Designing a minibinder against sulfur reduction protein DsrE

The target was sulfur reduction protein DsrE: MNVAYVFSTPNASYILEKMIVPQLEEGRHGATVVGMFFFVDNTYLLVKGNPTGERLAAVARKTGMLLMGCDQCCYQRAIADRLIEGIPIGCFPDLYKALSGAKLDQVITL

The starting binder was: SREENLILARQISNAALAIDLKGKEEESEVSELRELIDELADEVEDAEDKKIVNQIREAAENGDYDEVVRLANELIARLQQ

Co-folded model of the target and the binder:
Amino acid sequence: MNVAYVFSTPNASYILEKMIVPQLEEGRHGATVVGMFFFVDNTYLLVKGNPTGERLAAVARKTGMLLMGCDQCCYQRAIADRLIEGIPIGCFPDLYKALSGAKLDQVITL
Amino acid sequence: SREENLILARQISNAALAIDLKGKEEESEVSELRELIDELADEVEDAEDKKIVNQIREAAENGDYDEVVRLANELIARLQQ
């Protein structure tokens, strides 16, 4: 089952740190996560040195999972030039293009 | 394996997308992308998939990273059938 996540609420950080990231690292998540889009304050997770973000980026590099931040959210927060290397920023049209080859079954918002 | 080829194709798409959306290429990013393409070229066995990987390599050599993303996504779609 192929899934993508959109993280828009303050709860995303806790769920990622305690649940999703450990499950992905251990190969026990149960779905193929093809991409994650980080909206609003969740873009701070993608800043260099963020412990959860660095772990997630390592998983993404290994598995081919896309990590993408909302560009407007990053600009508003002045973090666009401080993101973990290799993480693009864009908006929904860029996300749709990036995932166009994926056979998405579900999009999960948290 | 097909799963390994899927991972590589996704890694290629993501790497090219990052370069394309940044609008500025750096030597380390281009080198990493080339290494991923070479690895996929060594792994792929299907004749049609080989043709797509060759097109991916050519697009990357031309600096056409939007085309790399498009082609990699085409390969991803084929590998998921």

All structures and changes in binding were computed predictions, and none was confirmed by measurement.

The first step changed the binder's A to E at position 47 and N to D at position 54, both in helix 3 and without steady target contact. The predicted verdict was essentially unchanged binding. Neither new residue engaged the target, which probably explained the indifference. The starting design remained the reference, meaning the best design so far, on which each step was built and against which it was judged.

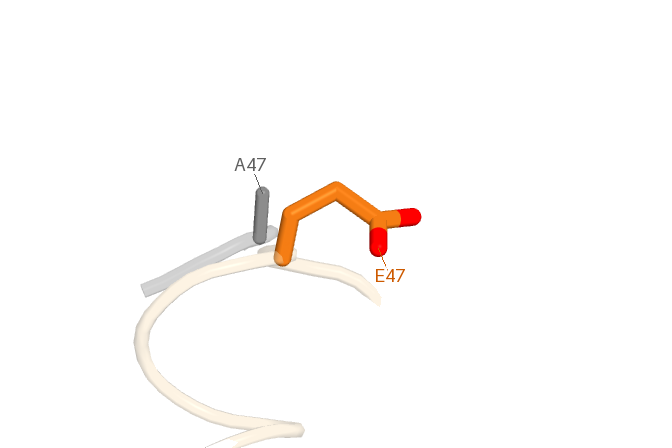
A to E at position 47, with the old side chain gray and the new one orange; target residues, blue in close-ups, are too distant to appear here. Dashes in these pictures mark polar contacts in a single prediction; only those that persist from model to model count as bonds in the text.

The second step made two substitutions in helix 1: I to D at position 7, which had packed against target T63, and Q to Y at position 11, which had hydrogen-bonded to the backbone of target R61. The mutant was classed as strongly affinity-reducing in the prediction and was dropped. It could not be placed reliably on the target. A charge at a packing site or the loss of the bonding amide could each have been responsible.

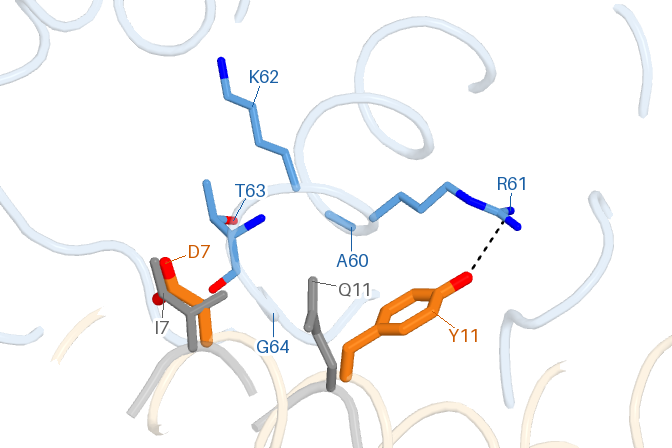
I to D at position 7 and Q to Y at position 11, with target R61, K62 and T63.

In helix 4, D to Y at position 66 replaced the salt-bridge partner of target K97, and I to Y at position 76 replaced a residue resting on target G101. This yielded a binder expected to grip far less firmly than the reference, which stayed. No dependable pose emerged. Lost charge pairing and crowding by the rings were both plausible causes.

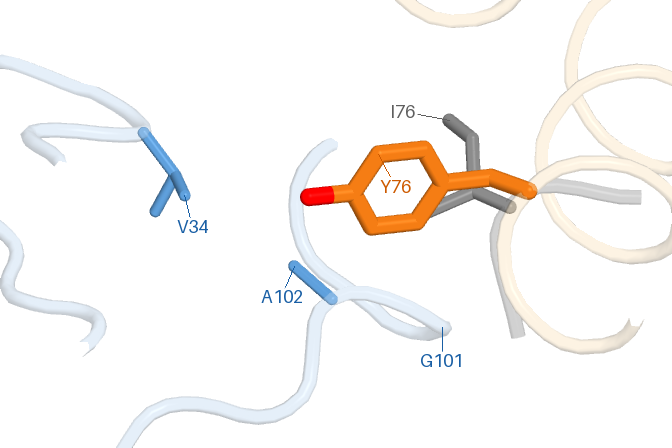
I to Y at position 76, with target V34, G101 and A102.

Next came N to T at position 14 and N to I at position 73. N14, in helix 1, had hydrogen-bonded to the backbone of target G64 and M65 and touched L66. N73, in helix 4, had bonded to target S100 and the K97 backbone and touched G101. With both substitutions, the modelled complex was much weaker, and they were discarded. The binding geometry became uncertain, perhaps because the amides' hydrogen bonds were lost, though neither substitution could be blamed alone.

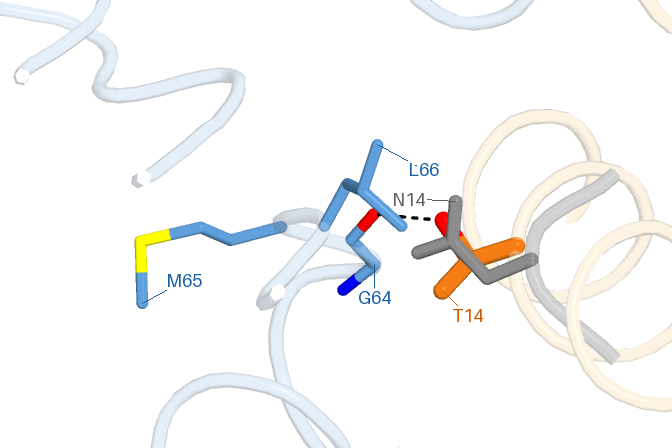
N to T at position 14, with target G64, M65 and L66.

D to A at position 66 changed only the partner of target K97. In the prediction it seemed to hurt binding, so D66 stayed. Alanine made no lasting target contact, suggesting that the carboxylate's attraction to the lysine was useful.

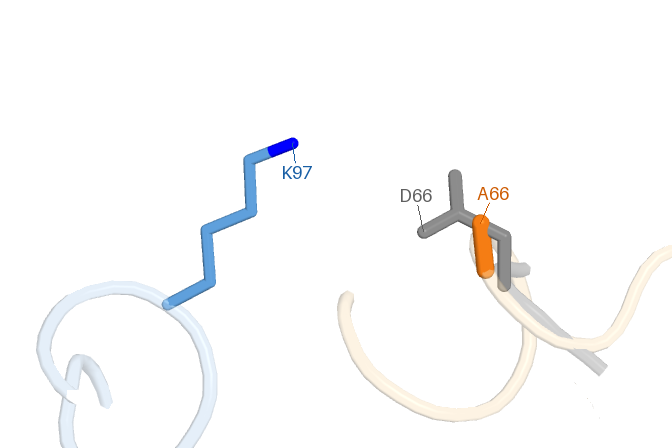
D to A at position 66, with target K97.

Q to N at position 80 shortened a helix 4 residue that had hydrogen-bonded to target N2 and the G101 backbone and lain against K103. The computed verdict was about the same binding, and the reference stood. Asparagine kept the G101 and K103 contacts but lost N2, while binder N73 stopped packing against target G101. The bond to N2 therefore appeared dispensable.

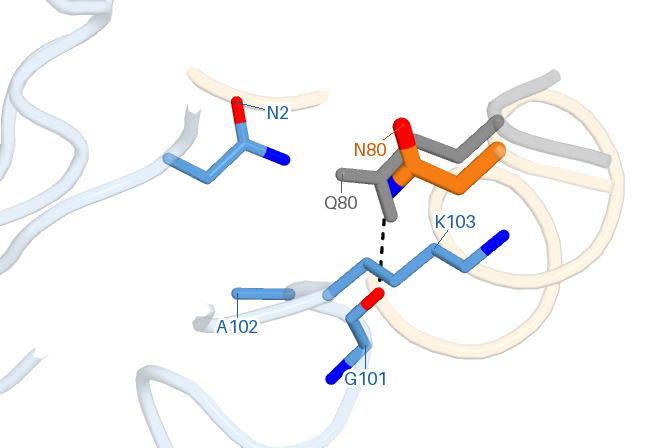
Q to N at position 80, with target N2, G101 and K103.

R to V at position 10 altered a helix 1 residue lying against target G64. The predicted classification was strongly affinity-reducing, and arginine was retained. With no trustworthy pose, the reason was conjectural: short, branched valine might have failed to reach the target loop, and it also suits helices less well.

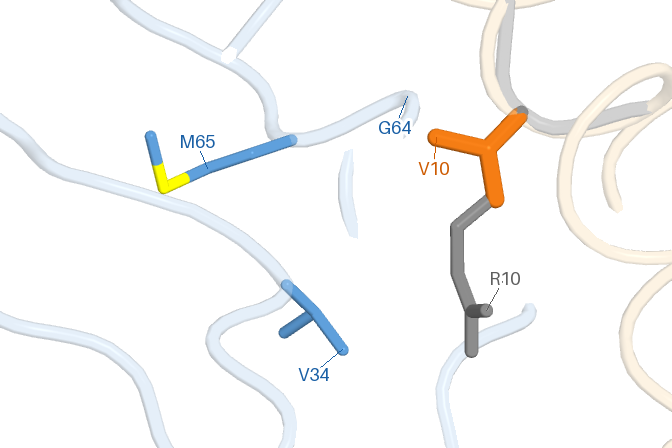
R to V at position 10, overlaid on the reference pose, with target V34, G64 and M65.

The next step combined L to M at position 21, in helix 1 against target D94, with I to P at position 76, against target G101. The resulting binder was predicted to hold the target far less firmly and was set aside. M21 touched target P88 and I89 as well as D94, but P76 only grazed G101. Binder L17 lost target A98, and binder N73 and Q80 lost their bonds to target S100 and N2, respectively. Proline, which lacks a backbone NH, may have distorted helix 4, although its effect was not isolated.

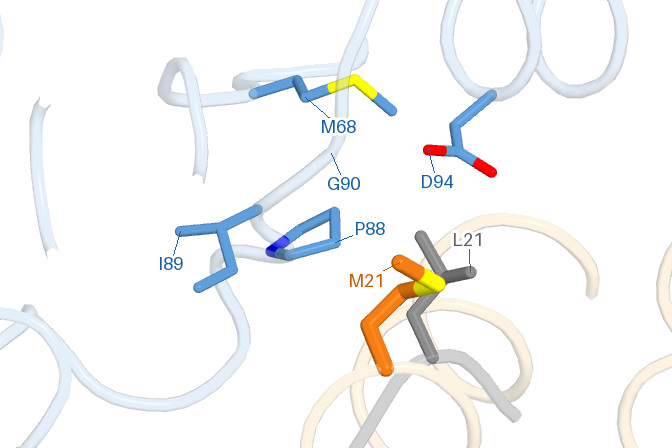
L to M at position 21, with target P88, I89 and D94.

A to L at position 18 was paired with S to K at position 28. A18, in helix 1, had sat against target G86 and P88, while S28, in helix 2, had scarcely reached target E85. With these substitutions the modelled complex was tighter, and this design became the reference. L18 covered the same loop residues, K28 formed a salt bridge with target E85, and binder L17 gained contact with target L66. Greater nonpolar coverage, charge complementarity or both could have helped.

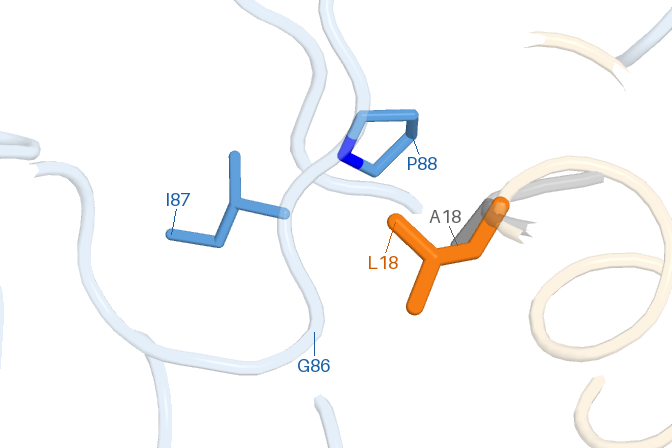
A to L at position 18, with target G86, I87 and P88.

Within helix 1, S to I at position 13 changed a residue that had brushed target A98, and L to V at position 21 changed the contact with target D94. The pair seemed to hurt predicted binding and was not kept. I13 packed against target A98 and V21 against I89. Binder L17 traded target L66 and A98 for P88, which binder L18 lost, and binder E29 approached the like-charged target E85. The new packing apparently came at the expense of the old.

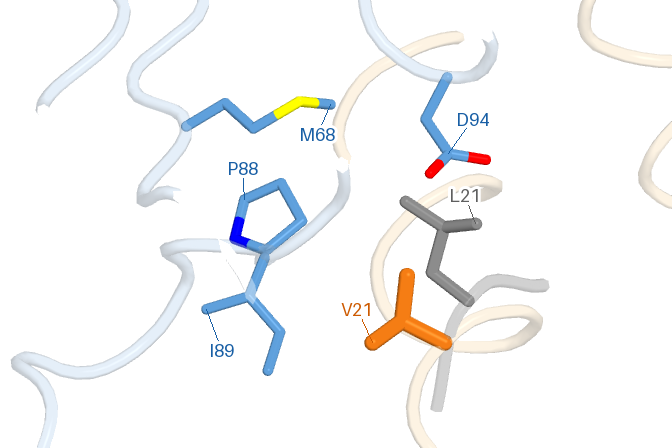
L to V at position 21, with target P88, I89 and D94.

Then came L to W at position 17, which had touched target L66 and A98, and I to L at position 76, beside target G101. The predicted verdict was greatly reduced binding, leaving the reference in place. No reliable complex was obtained. Tryptophan may have been too bulky for the site, but the altered branching at position 76 could also have mattered.

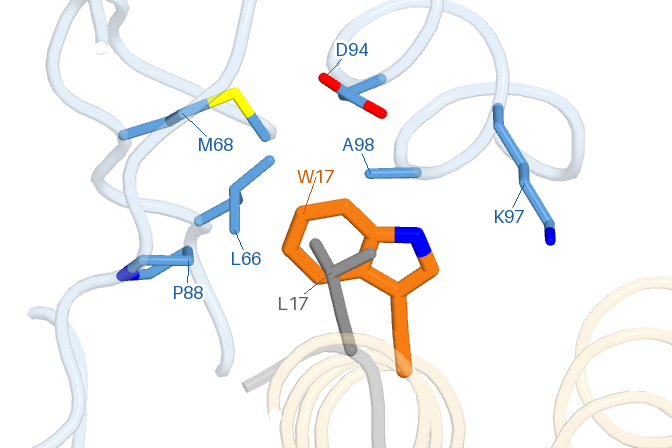
L to W at position 17, with target L66, M68, P88 and A98.

I to M at position 7, against target T63, accompanied A to I at position 77, a helix 4 residue just reaching target G101. The prediction classed this mutant as strongly affinity-reducing, and it was dropped. M7 still met T63 and I77 packed against G101, so the contacts did not explain the loss.

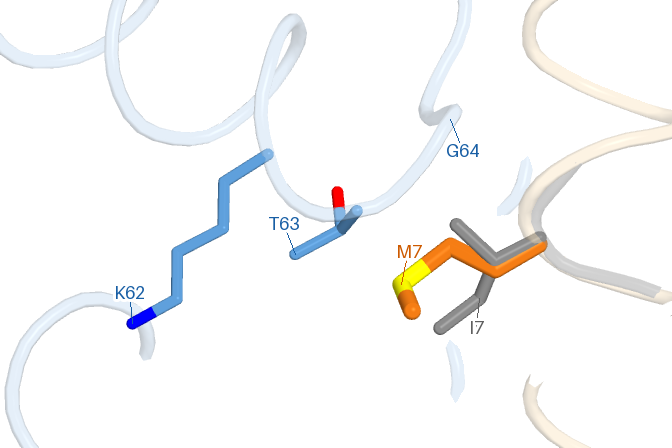
I to M at position 7, with target K62, T63 and G64.

L to V at position 21, the contact with target D94, was tried again, now with K to G at position 28, the partner of target E85. This gave a binder expected to grip less firmly, so the reference held. V21 touched target P88, the salt bridge vanished, and binder L17 lost target L66. Valine's shorter reach, the missing charge and glycine's flexibility in a helix were all possible contributors.

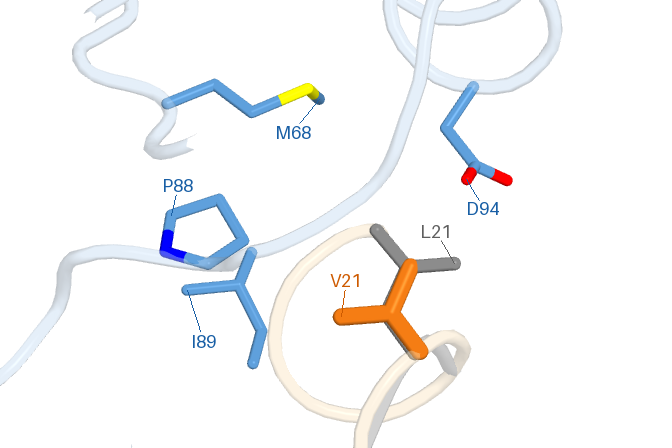
L to V at position 21, with target M68, P88, I89 and D94.

L to Y at position 18 replaced the leucine lying on target G86 and P88. When it was introduced, the predicted complex was tighter, and the variant became the reference. Tyrosine kept those contacts and added target I87. Its broad ring probably fitted the exposed glycine backbone and neighbouring proline better, enough to outweigh binder E29 coming near target E85.

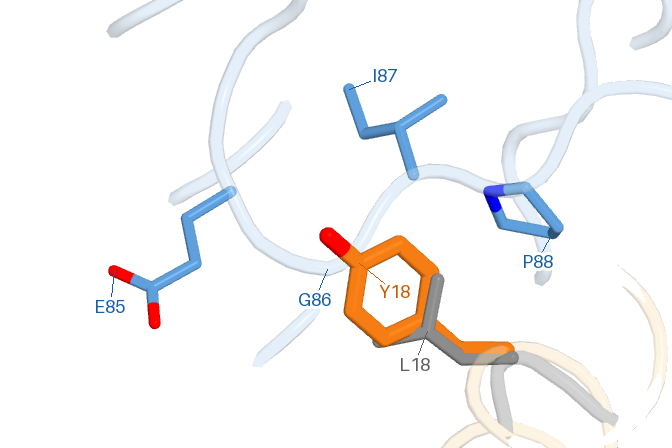
L to Y at position 18, with target E85, G86, I87 and P88.

A to E at position 77 changed an alanine that now rested on target G101. It seemed roughly binding-neutral in the prediction and was not adopted. Glutamate only skimmed G101, suggesting that this packing contributed little.

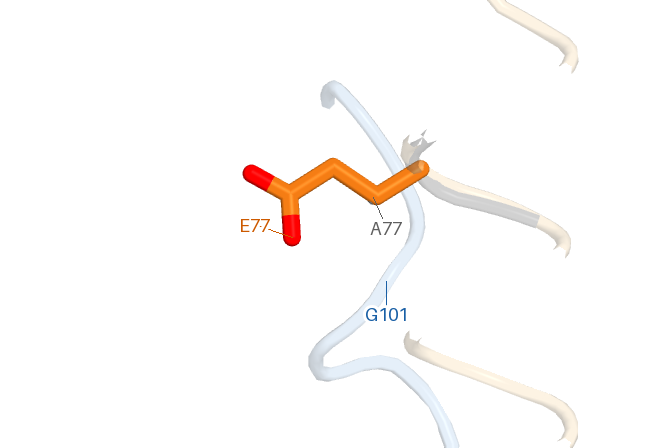
A to E at position 77, with target G101.

Q to E at position 11 changed the residue bonded to the backbone of target R61. The computed verdict was sharply reduced binding, and glutamine stayed. E11 made only glancing contact with target R61 and G64, and the hydrogen bonds of binder N73 and Q80 rearranged. Glutamate resembles glutamine in shape but cannot donate a hydrogen bond to a backbone carbonyl, which probably accounted for the loss.

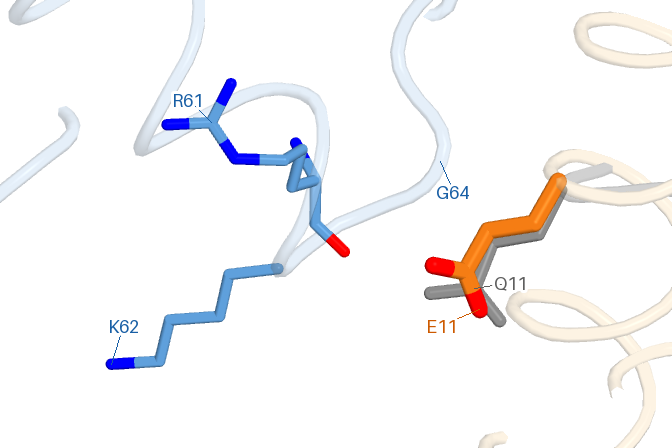
Q to E at position 11, with target R61, K62 and G64.

N to S at position 73 shortened a residue that, in this reference, bonded to the backbone of target A98 and G101 and packed against G101. The mutant was predicted to be about affinity-neutral, and the reference was kept. Serine only lightly touched target K97, A98, S100 and G101. The asparagine's bonds, whose partners varied between models, apparently added little.

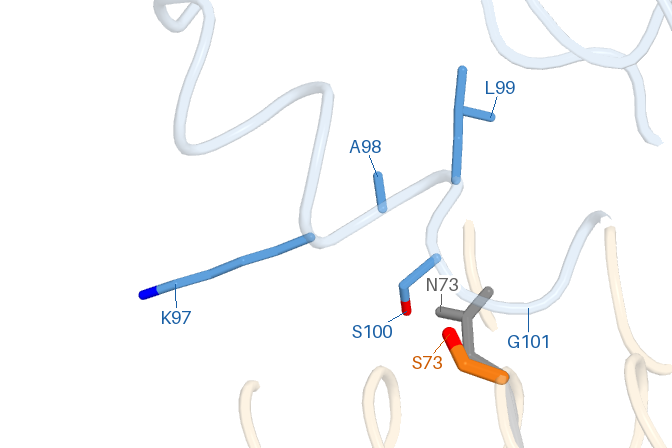
N to S at position 73, with target K97, A98, S100 and G101.

The best design overall carried A to Y at position 18 and S to K at position 28. It had a confidently modelled interface and was predicted to bind far better than the start.

Its sequence was: SREENLILARQISNAALYIDLKGKEEEKEVSELRELIDELADEVEDAEDKKIVNQIREAAENGDYDEVVRLANELIARLQQ

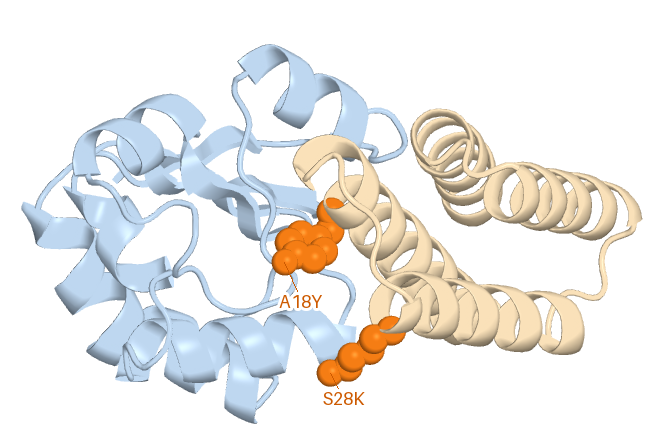
The final complex, with the target pale blue, the binder pale orange and side chains that differ from the start as orange spheres.

Taken together, the predictions favored a binder that met DsrE through helices 1 and 4. Single substitutions gave the clearest preferences: an aromatic tyrosine at position 18 over target G86 to P88, a hydrogen-bond donor such as glutamine at 11 for the target R61 backbone, long arginine rather than valine at 10, and an acid at 66 facing target K97. Paired substitutions suggested, less directly, keeping the amide of binder N14 and the aliphatic side chains of I7, L17, L21 and I76. Lysine at 28 suited target E85, but it was never tested alone, and its salt bridge was not among the final contacts.

Binder positions 47 and 54 tolerated acids, and 73, 77 and 80 accepted serine, glutamate and asparagine, respectively, without predicted gain. The predictions disfavored an acid at 11 and removal of the charge at 66, along with combinations that put a charge at 7, tryptophan at 17, valine at 21 or proline within helix 4.